Researcher: The target is an ASCH domain-containing protein from Hymenobacter: MNSLDKVRSWVEMGKQIGKAVRCERGEQPAWLSVGIQKWEGTYKLYISEIREADMTAEKFIRNDLLSYASFEKLLDAYPGQTVPIEELAPLKGQRLFNPRFKDYLYE

The starting nanobody, numbered sequentially, is: DVQLQESGGGLVQAGGSLRLSCAASGSVPFGIVSGWWRQAPGKEREFVARIFLNDYTDLADSVKGRFTISIDSAENTLALQMNRLKPEDTAVYYCFALFGKSYWGQGTQVTVSS

In silico complex, binder last:
Amino acid sequence: MNSLDKVRSWVEMGKQIGKAVRCERGEQPAWLSVGIQKWEGTYKLYISEIREADMTAEKFIRNDLLSYASFEKLLDAYPGQTVPIEELAPLKGQRLFNPRFKDYLYE
Amino acid sequence: DVQLQESGGGLVQAGGSLRLSCAASGSVPFGIVSGWWRQAPGKEREFVARIFLNDYTDLADSVKGRFTISIDSAENTLALQMNRLKPEDTAVYYCFALFGKSYWGQGTQVTVSS
Repeated sequence: MNSLDKVRSWVEMGKQIGKAVRCERGEQPAWLSVGIQKWEGTYKLYISEIREADMTAEKFIRNDLLSYASFEKLLDAYPGQTVPIEELAPLKGQRLFNPRFKDYLYE
Repeated sequence: DVQLQESGGGLVQAGGSLRLSCAASGSVPFGIVSGWWRQAPGKEREFVARIFLNDYTDLADSVKGRFTISIDSAENTLALQMNRLKPEDTAVYYCFALFGKSYWGQGTQVTVSS
């Protein structure tokens, strides 16, 4: 568990932070992923949920990239119950999302 | 403009080893899940091994103890180490990554002779 000040520090440096957790969705496990990155002056919040059985079919329950003008606005919108923001950390060379996904329109 | 490319396939005798690699082009890292599926002639594509964010791994029962999956984040490559290969492992092996979208490689042939 990280302090909110530490999380803010990572975000303001432009690091991508995130966490993915395995959860139960009925009879099949699913993965809920949450990520944050400051990119080109905006604060990106990525939220996805997908069942393990649906990953190869690209059948997401949720696959959202949201943009906010400030870290505080992102905090106000953060869906904190399942993955508290204090659990987000740098991803050790992996990336959860591309902050430019908005340019590709998740089509 | 985003592609996965497999390498390391070939012909090997039963009991031998091969190491498959998958390189991602563009900005496709190995994200939430990455892995390997295979398809033998006349059969459907089947799961072999996958690795999730934070290094949790899952392997098909038929390859447990023989295959190991890993990501080299510095080189942005996904690897499948295949040991004690059997003729039943003969197939085209496909690299897969889920990073906002599903990405598949073109496949690499693995042939295990008796």

Modeller: All structures and outcomes here are computed predictions, plausible but unconfirmed by measurement.

Researcher: Could Asp58 to Glu give the binder a tighter hold?

Modeller: No, the predicted hold stays similar. Either acid puts a negative charge in CDR2 near the target's Glu52, so any repulsion probably remains. The starting design stays the template, meaning the best so far.

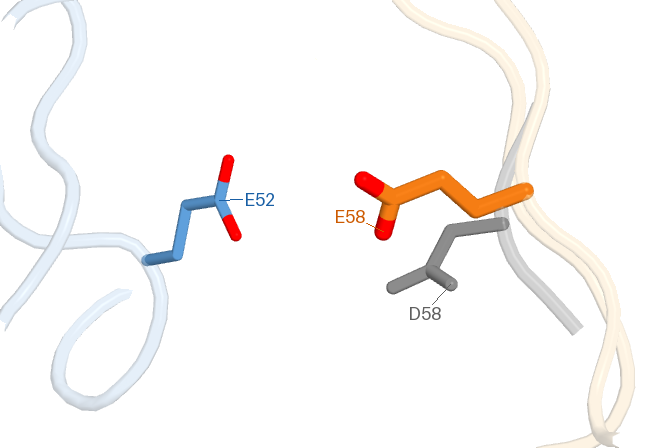
Binder Asp58 to Glu beside target Glu52, with the old side chain gray, the new one orange and target residues blue. Only one of the repeated predictions is pictured each time, with dashes for its possible hydrogen bonds; the description keeps to bonds found in a majority of the models.

Researcher: Compare the Leu98 to Phe mutant with the template: which binds more tightly?

Modeller: The template is predicted to. Leu98, in CDR3, nestles against the target's hydrophobic Ile50, Met55 and Phe60. The ring trades Met55 for target Glu58, perhaps because it fits less well than a branched chain.

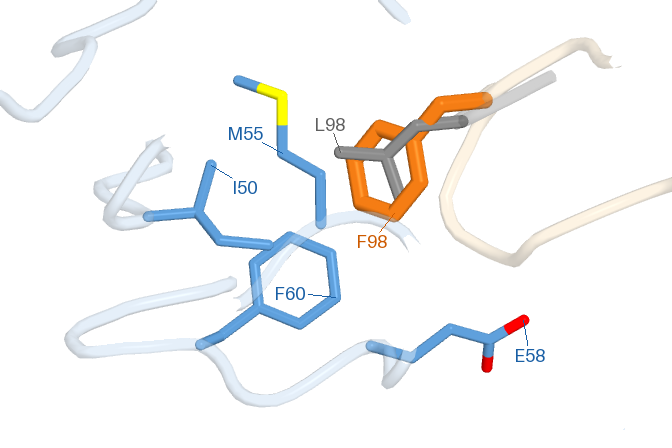
Binder Leu98 to Phe among target Ile50, Met55, Glu58 and Phe60.

Researcher: Does the mutant with Ser27 to Asn and Leu98 to Tyr hold on more tightly?

Modeller: Seemingly not; its predicted grip loosens. In the template, Ser27's backbone in CDR1 hydrogen-bonds to target Arg95. The mutant cannot be placed reliably, so contacts cannot explain the loss.

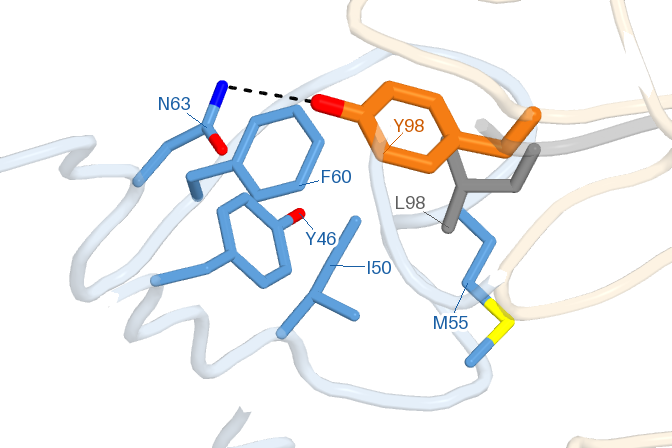
Binder Leu98 to Tyr with target Tyr46, Ile50, Met55, Phe60 and Asn63.

Researcher: Should Val28 to Leu be avoided?

Modeller: Not necessarily; it is predicted to be neutral. This CDR1 valine has no lasting contact, and leucine only grazes target Arg95. The template keeps valine.

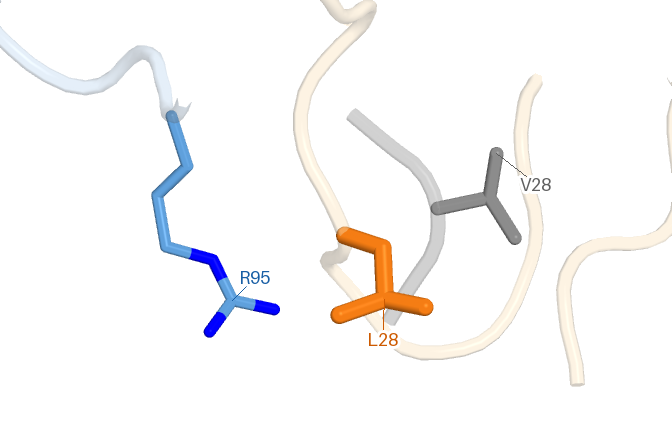
Binder Val28 to Leu near target Arg95, with the old binder overlaid on the new pose.

Researcher: Could Phe30 to Gln tighten the hold?

Modeller: Yes, a tighter hold is predicted, and Gln30 joins the template. The CDR1 phenylalanine only brushes the target's Gln94 and Arg95, whereas glutamine rests against both and hydrogen-bonds to Arg95's backbone. Binder Gly31 gains a backbone-to-backbone bond with Arg95, although binder Pro29 loses its contact there. A polar amide appears to suit this loop's available backbone.

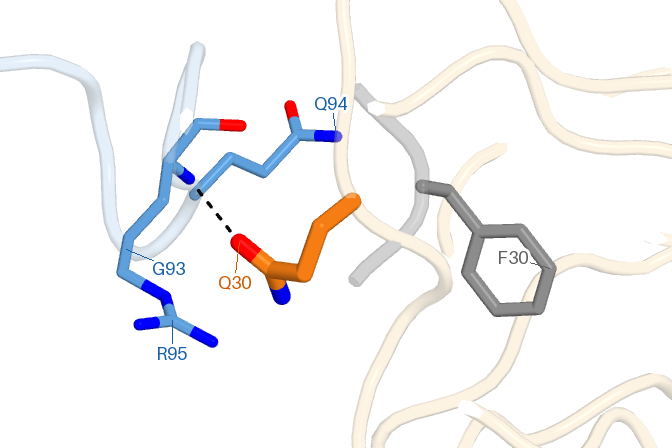
Binder Phe30 to Gln beside target Gly93, Gln94 and Arg95.

Researcher: Which binds more tightly, this template or the mutant with Gln30 to His and Phe96 to Leu?

Modeller: The template, by a wide predicted margin. Histidine keeps target Gln94 but loses the packing and hydrogen bond with Arg95. In CDR3, the smaller Leu96 lets go of target Thr56. Either loss could matter.

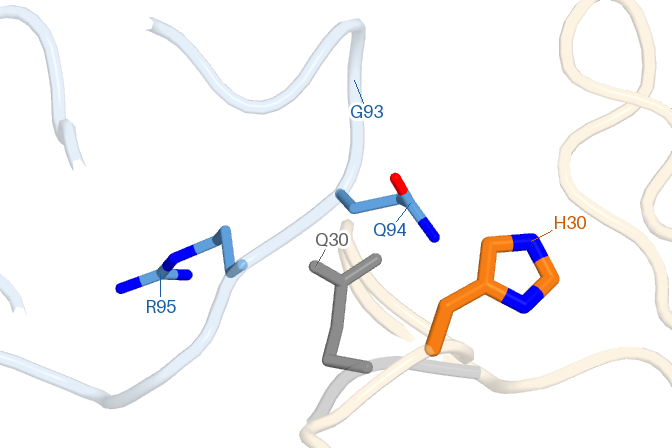
Binder Gln30 to His beside target Gly93, Gln94 and Arg95.

Researcher: Does the mutant with Asn54 to Asp and Gly100 to Met hold on more tightly?

Modeller: The prediction is yes, and both are carried forward. In CDR3, Met100 keeps glycine's backbone bond to target Asn63 and adds a flexible hydrophobic chain against Tyr46, Leu65, Phe97, Asn98 and Phe101. Binder Lys101 switches from target Glu58 to Phe101. Position 54, in CDR2, skims target Ala20 and Trp31 either way. Methionine is the likelier contributor, but no mutant isolates it.

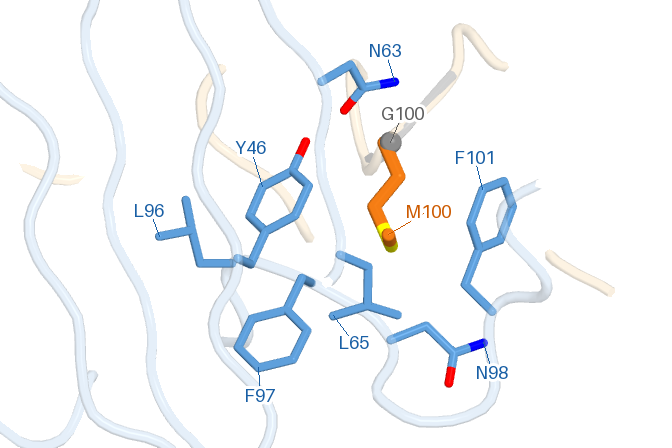
Binder Gly100 to Met among target Tyr46, Asn63, Leu65, Phe97, Asn98 and Phe101.

Researcher: Should Ile32 to Leu with Tyr56 to Phe be avoided?

Modeller: No, the pair boosts predicted binding and enters the template. Leu32, in CDR1, keeps target Trp31 but gives up Ala20. Phe56, in CDR2, sheds a hydroxyl and still lies against Trp31. Binder Gln30 also stops packing against target Arg95, so the contacts do not explain the gain.

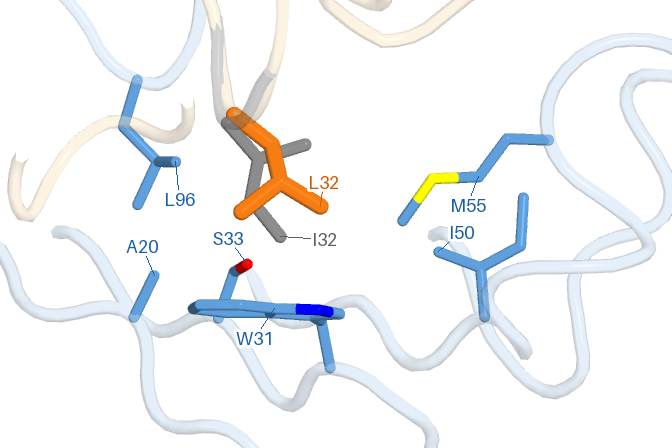
Binder Ile32 to Leu near target Ala20, Trp31, Ser33 and Leu96.

Researcher: Could Leu98 to Trp give a tighter hold?

Modeller: No, the modelled hold is far looser. Tryptophan retains leucine's partners and adds target Glu58, but binder Gln30 and Gly31 lose their hydrogen bonds to target Arg95. Bulk here may disturb how the binder sits, consistent with the phenylalanine and tyrosine mutants.

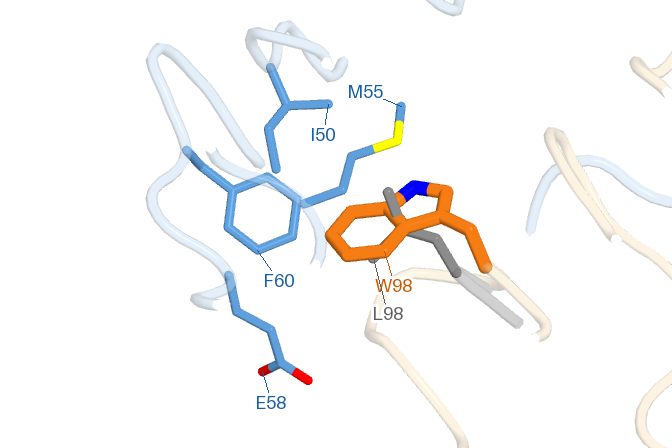
Binder Leu98 to Trp among target Ile50, Met55, Glu58 and Phe60.

Researcher: Compare Arg50 to Ser plus Leu53 to Phe with the template: which binds more tightly?

Modeller: The template is expected to, by far. In its CDR2, Arg50 forms a salt bridge with target Glu52, and Leu53 lies against target Leu91, Gln94 and Leu96. Serine cannot supply that charge, and a ring might crowd the loop, but the mutant's pose is too uncertain to tell.

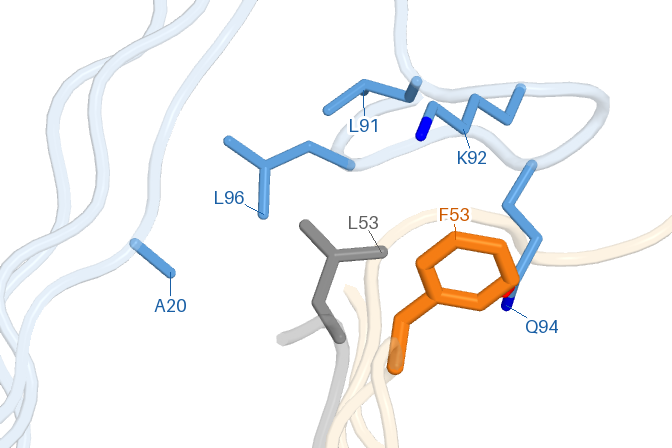
Binder Leu53 to Phe, overlaid on the template's pose, near target Leu91, Gln94 and Leu96.

Researcher: Does the mutant with Val33 to Pro and Ser102 to Ile grip more tightly?

Modeller: Seemingly not; its predicted grip loosens sharply. Position 33, in CDR1, swaps target Met55 for Leu96. In CDR3, Ile102 touches target Met55, Glu58 and Phe60 but forfeits serine's hydrogen bonds to Glu58. The binder shifts, gaining framework contacts while losing CDR1's bonds to target Arg95. The added packing apparently cannot compensate.

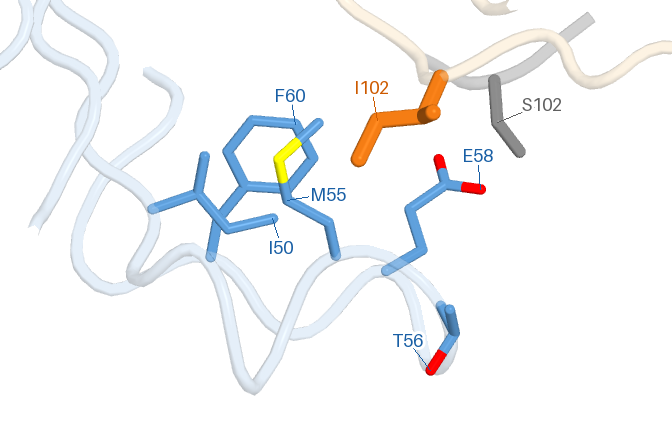
Binder Ser102 to Ile near target Met55, Glu58 and Phe60.

Researcher: Should Leu32 to Pro with Phe99 to Tyr be avoided?

Modeller: Yes, predicted binding drops. In CDR3, Tyr99 keeps phenylalanine's packing along target Arg95 through Asn98 and adds hydrogen bonds there. However, Pro32 leaves target Trp31 for Leu96, and binder Phe52 and Asp54 lose target Met55 and Trp31, respectively. Those losses may outweigh the new bonds.

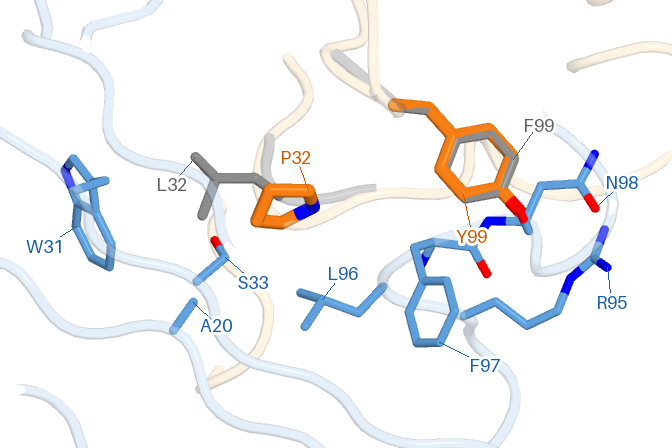
Binder Leu32 to Pro and Phe99 to Tyr with target Trp31 and Arg95 through Asn98.

Researcher: Could Gly31 to Leu with Phe99 to Glu strengthen the hold?

Modeller: No, a much looser hold is predicted. Glu99 gains a salt bridge with target Arg95, but of the ring's packing only that against Phe97 survives. Leu31 loses glycine's backbone bond to Arg95. The charge pair seems insufficient to offset these losses.

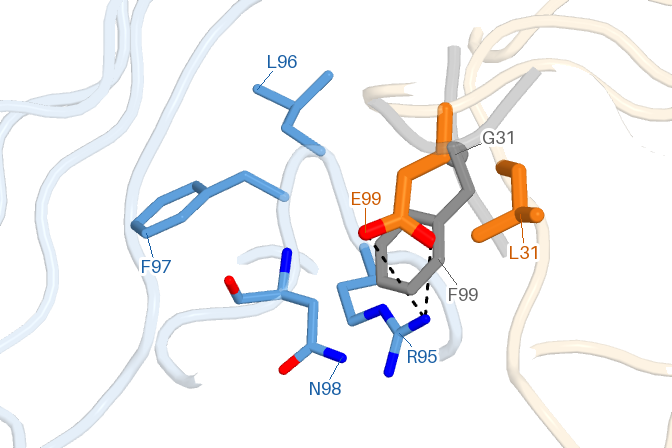
Binder Gly31 to Leu and Phe99 to Glu along target Arg95 through Asn98.

Researcher: Between the template and Phe96 to Lys plus Tyr103 to Asn, which binds more tightly?

Modeller: The predictions strongly favor the template. Lys96 exchanges packing against target Thr56 for a salt bridge with Glu58. The pose moves, separating binder Arg50 from target Glu52, and binder Gln30 from target Gln94 and Arg95. Position 103, in CDR3, has no stable contact either way, though it could act indirectly.

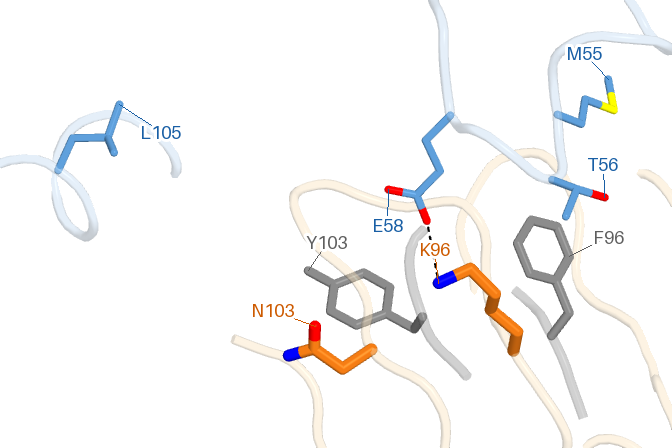
Binder Phe96 to Lys and Tyr103 to Asn with target Met55, Thr56, Glu58 and Leu105.

Researcher: Does the Ser102 to Tyr mutant hold on more tightly?

Modeller: Seemingly not; its computed grip loosens. Tyrosine lies against target Met55, Thr56 and Glu58, keeping the backbone bond to Glu58 but losing the side-chain one. Binder Val33 loses target Met55, and binder Phe96 and Trp104 lose Thr56, suggesting that the ring displaces its neighbors.

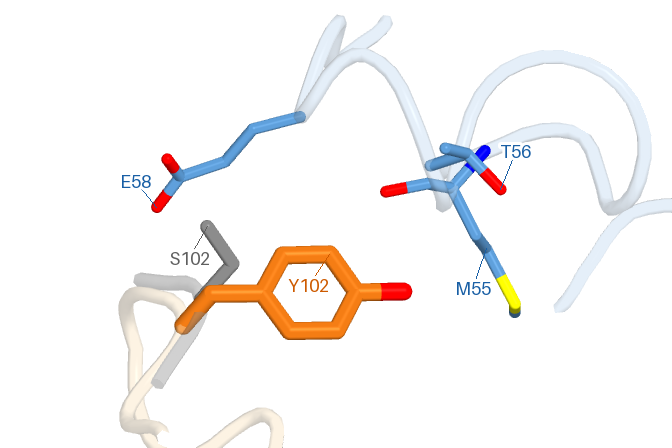
Binder Ser102 to Tyr beside target Met55, Thr56 and Glu58.

Researcher: Should Gly31 to Asn with Phe99 to Tyr be avoided?

Modeller: Yes, predicted binding drops steeply. Tyr99 keeps the ring's packing and bonds to the backbone of target Phe97 and Asn98, but binder positions 30 and 31 lose their bonds to target Arg95. Both mutants replacing Gly31 fare badly, hinting that glycine matters, though neither isolates it.

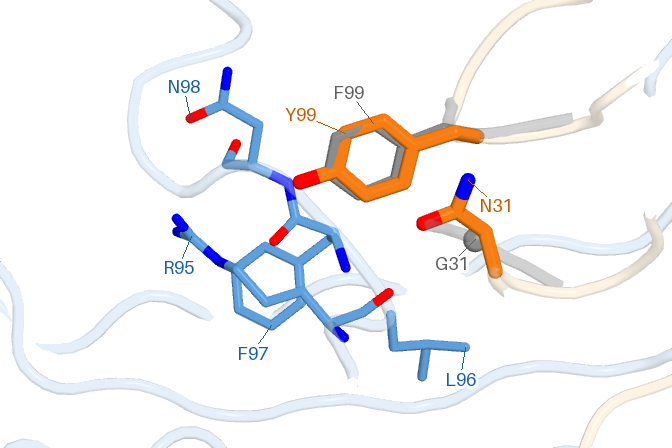
Binder Gly31 to Asn and Phe99 to Tyr along target Arg95 through Asn98.

Researcher: Could Leu53 to Glu give a tighter hold?

Modeller: No, the expected hold is far looser. Glu53 gains a backbone bond to target Gln94 but abandons leucine's packing against Leu91, Gln94 and Leu96. Binder Gln30 and Phe56 also lose their contacts. A charge probably suits this largely hydrophobic patch poorly.

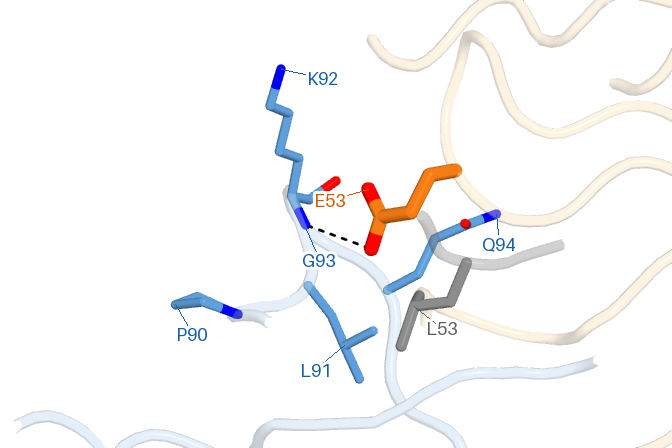
Binder Leu53 to Glu near target Pro90 through Gln94, with the old binder overlaid on the new pose.

Researcher: Which design is best overall?

Modeller: The template carrying Phe30 to Gln, Ile32 to Leu, Asn54 to Asp, Tyr56 to Phe and Gly100 to Met. Its interface is confidently modelled, and it is predicted to bind far better than the start: DVQLQESGGGLVQAGGSLRLSCAASGSVPQGLVSGWWRQAPGKEREFVARIFLDDFTDLADSVKGRFTISIDSAENTLALQMNRLKPEDTAVYYCFALFMKSYWGQGTQVTVSS

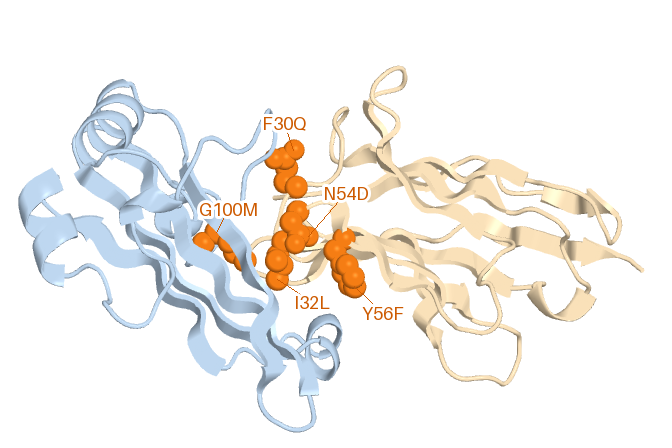
The final complex, with the target pale blue, the binder pale orange and side chains that differ from the start as orange spheres.

Researcher: What does this target want from a binder?

Modeller: The predictions favor hydrophobic packing alongside well-placed polar bonds. In CDR3, that means Leu98 against target Ile50, Met55 and Phe60, Phe99 along the target's Arg95 loop, Met100 reaching target Tyr46 and Leu65, and Phe96 on target Thr56. Binder Leu32, Phe52 and Phe56 cover target Trp31, while binder Leu53 meets target Leu91 and Leu96.

The favored polar links run from binder Gln30 and Gly31 to target Arg95's backbone, binder Arg50 to target Glu52, and the binder's small Ser102 to target Glu58.

On the binder, the predictions disfavor aromatics at 98, bulk at 102 and an acid at 53. Paired mutations also caution against prolines at 32 or 33, charges at 96 or 99, and replacing Gly31. New contacts tend not to pay when they cost the hydrogen bonds to target Arg95.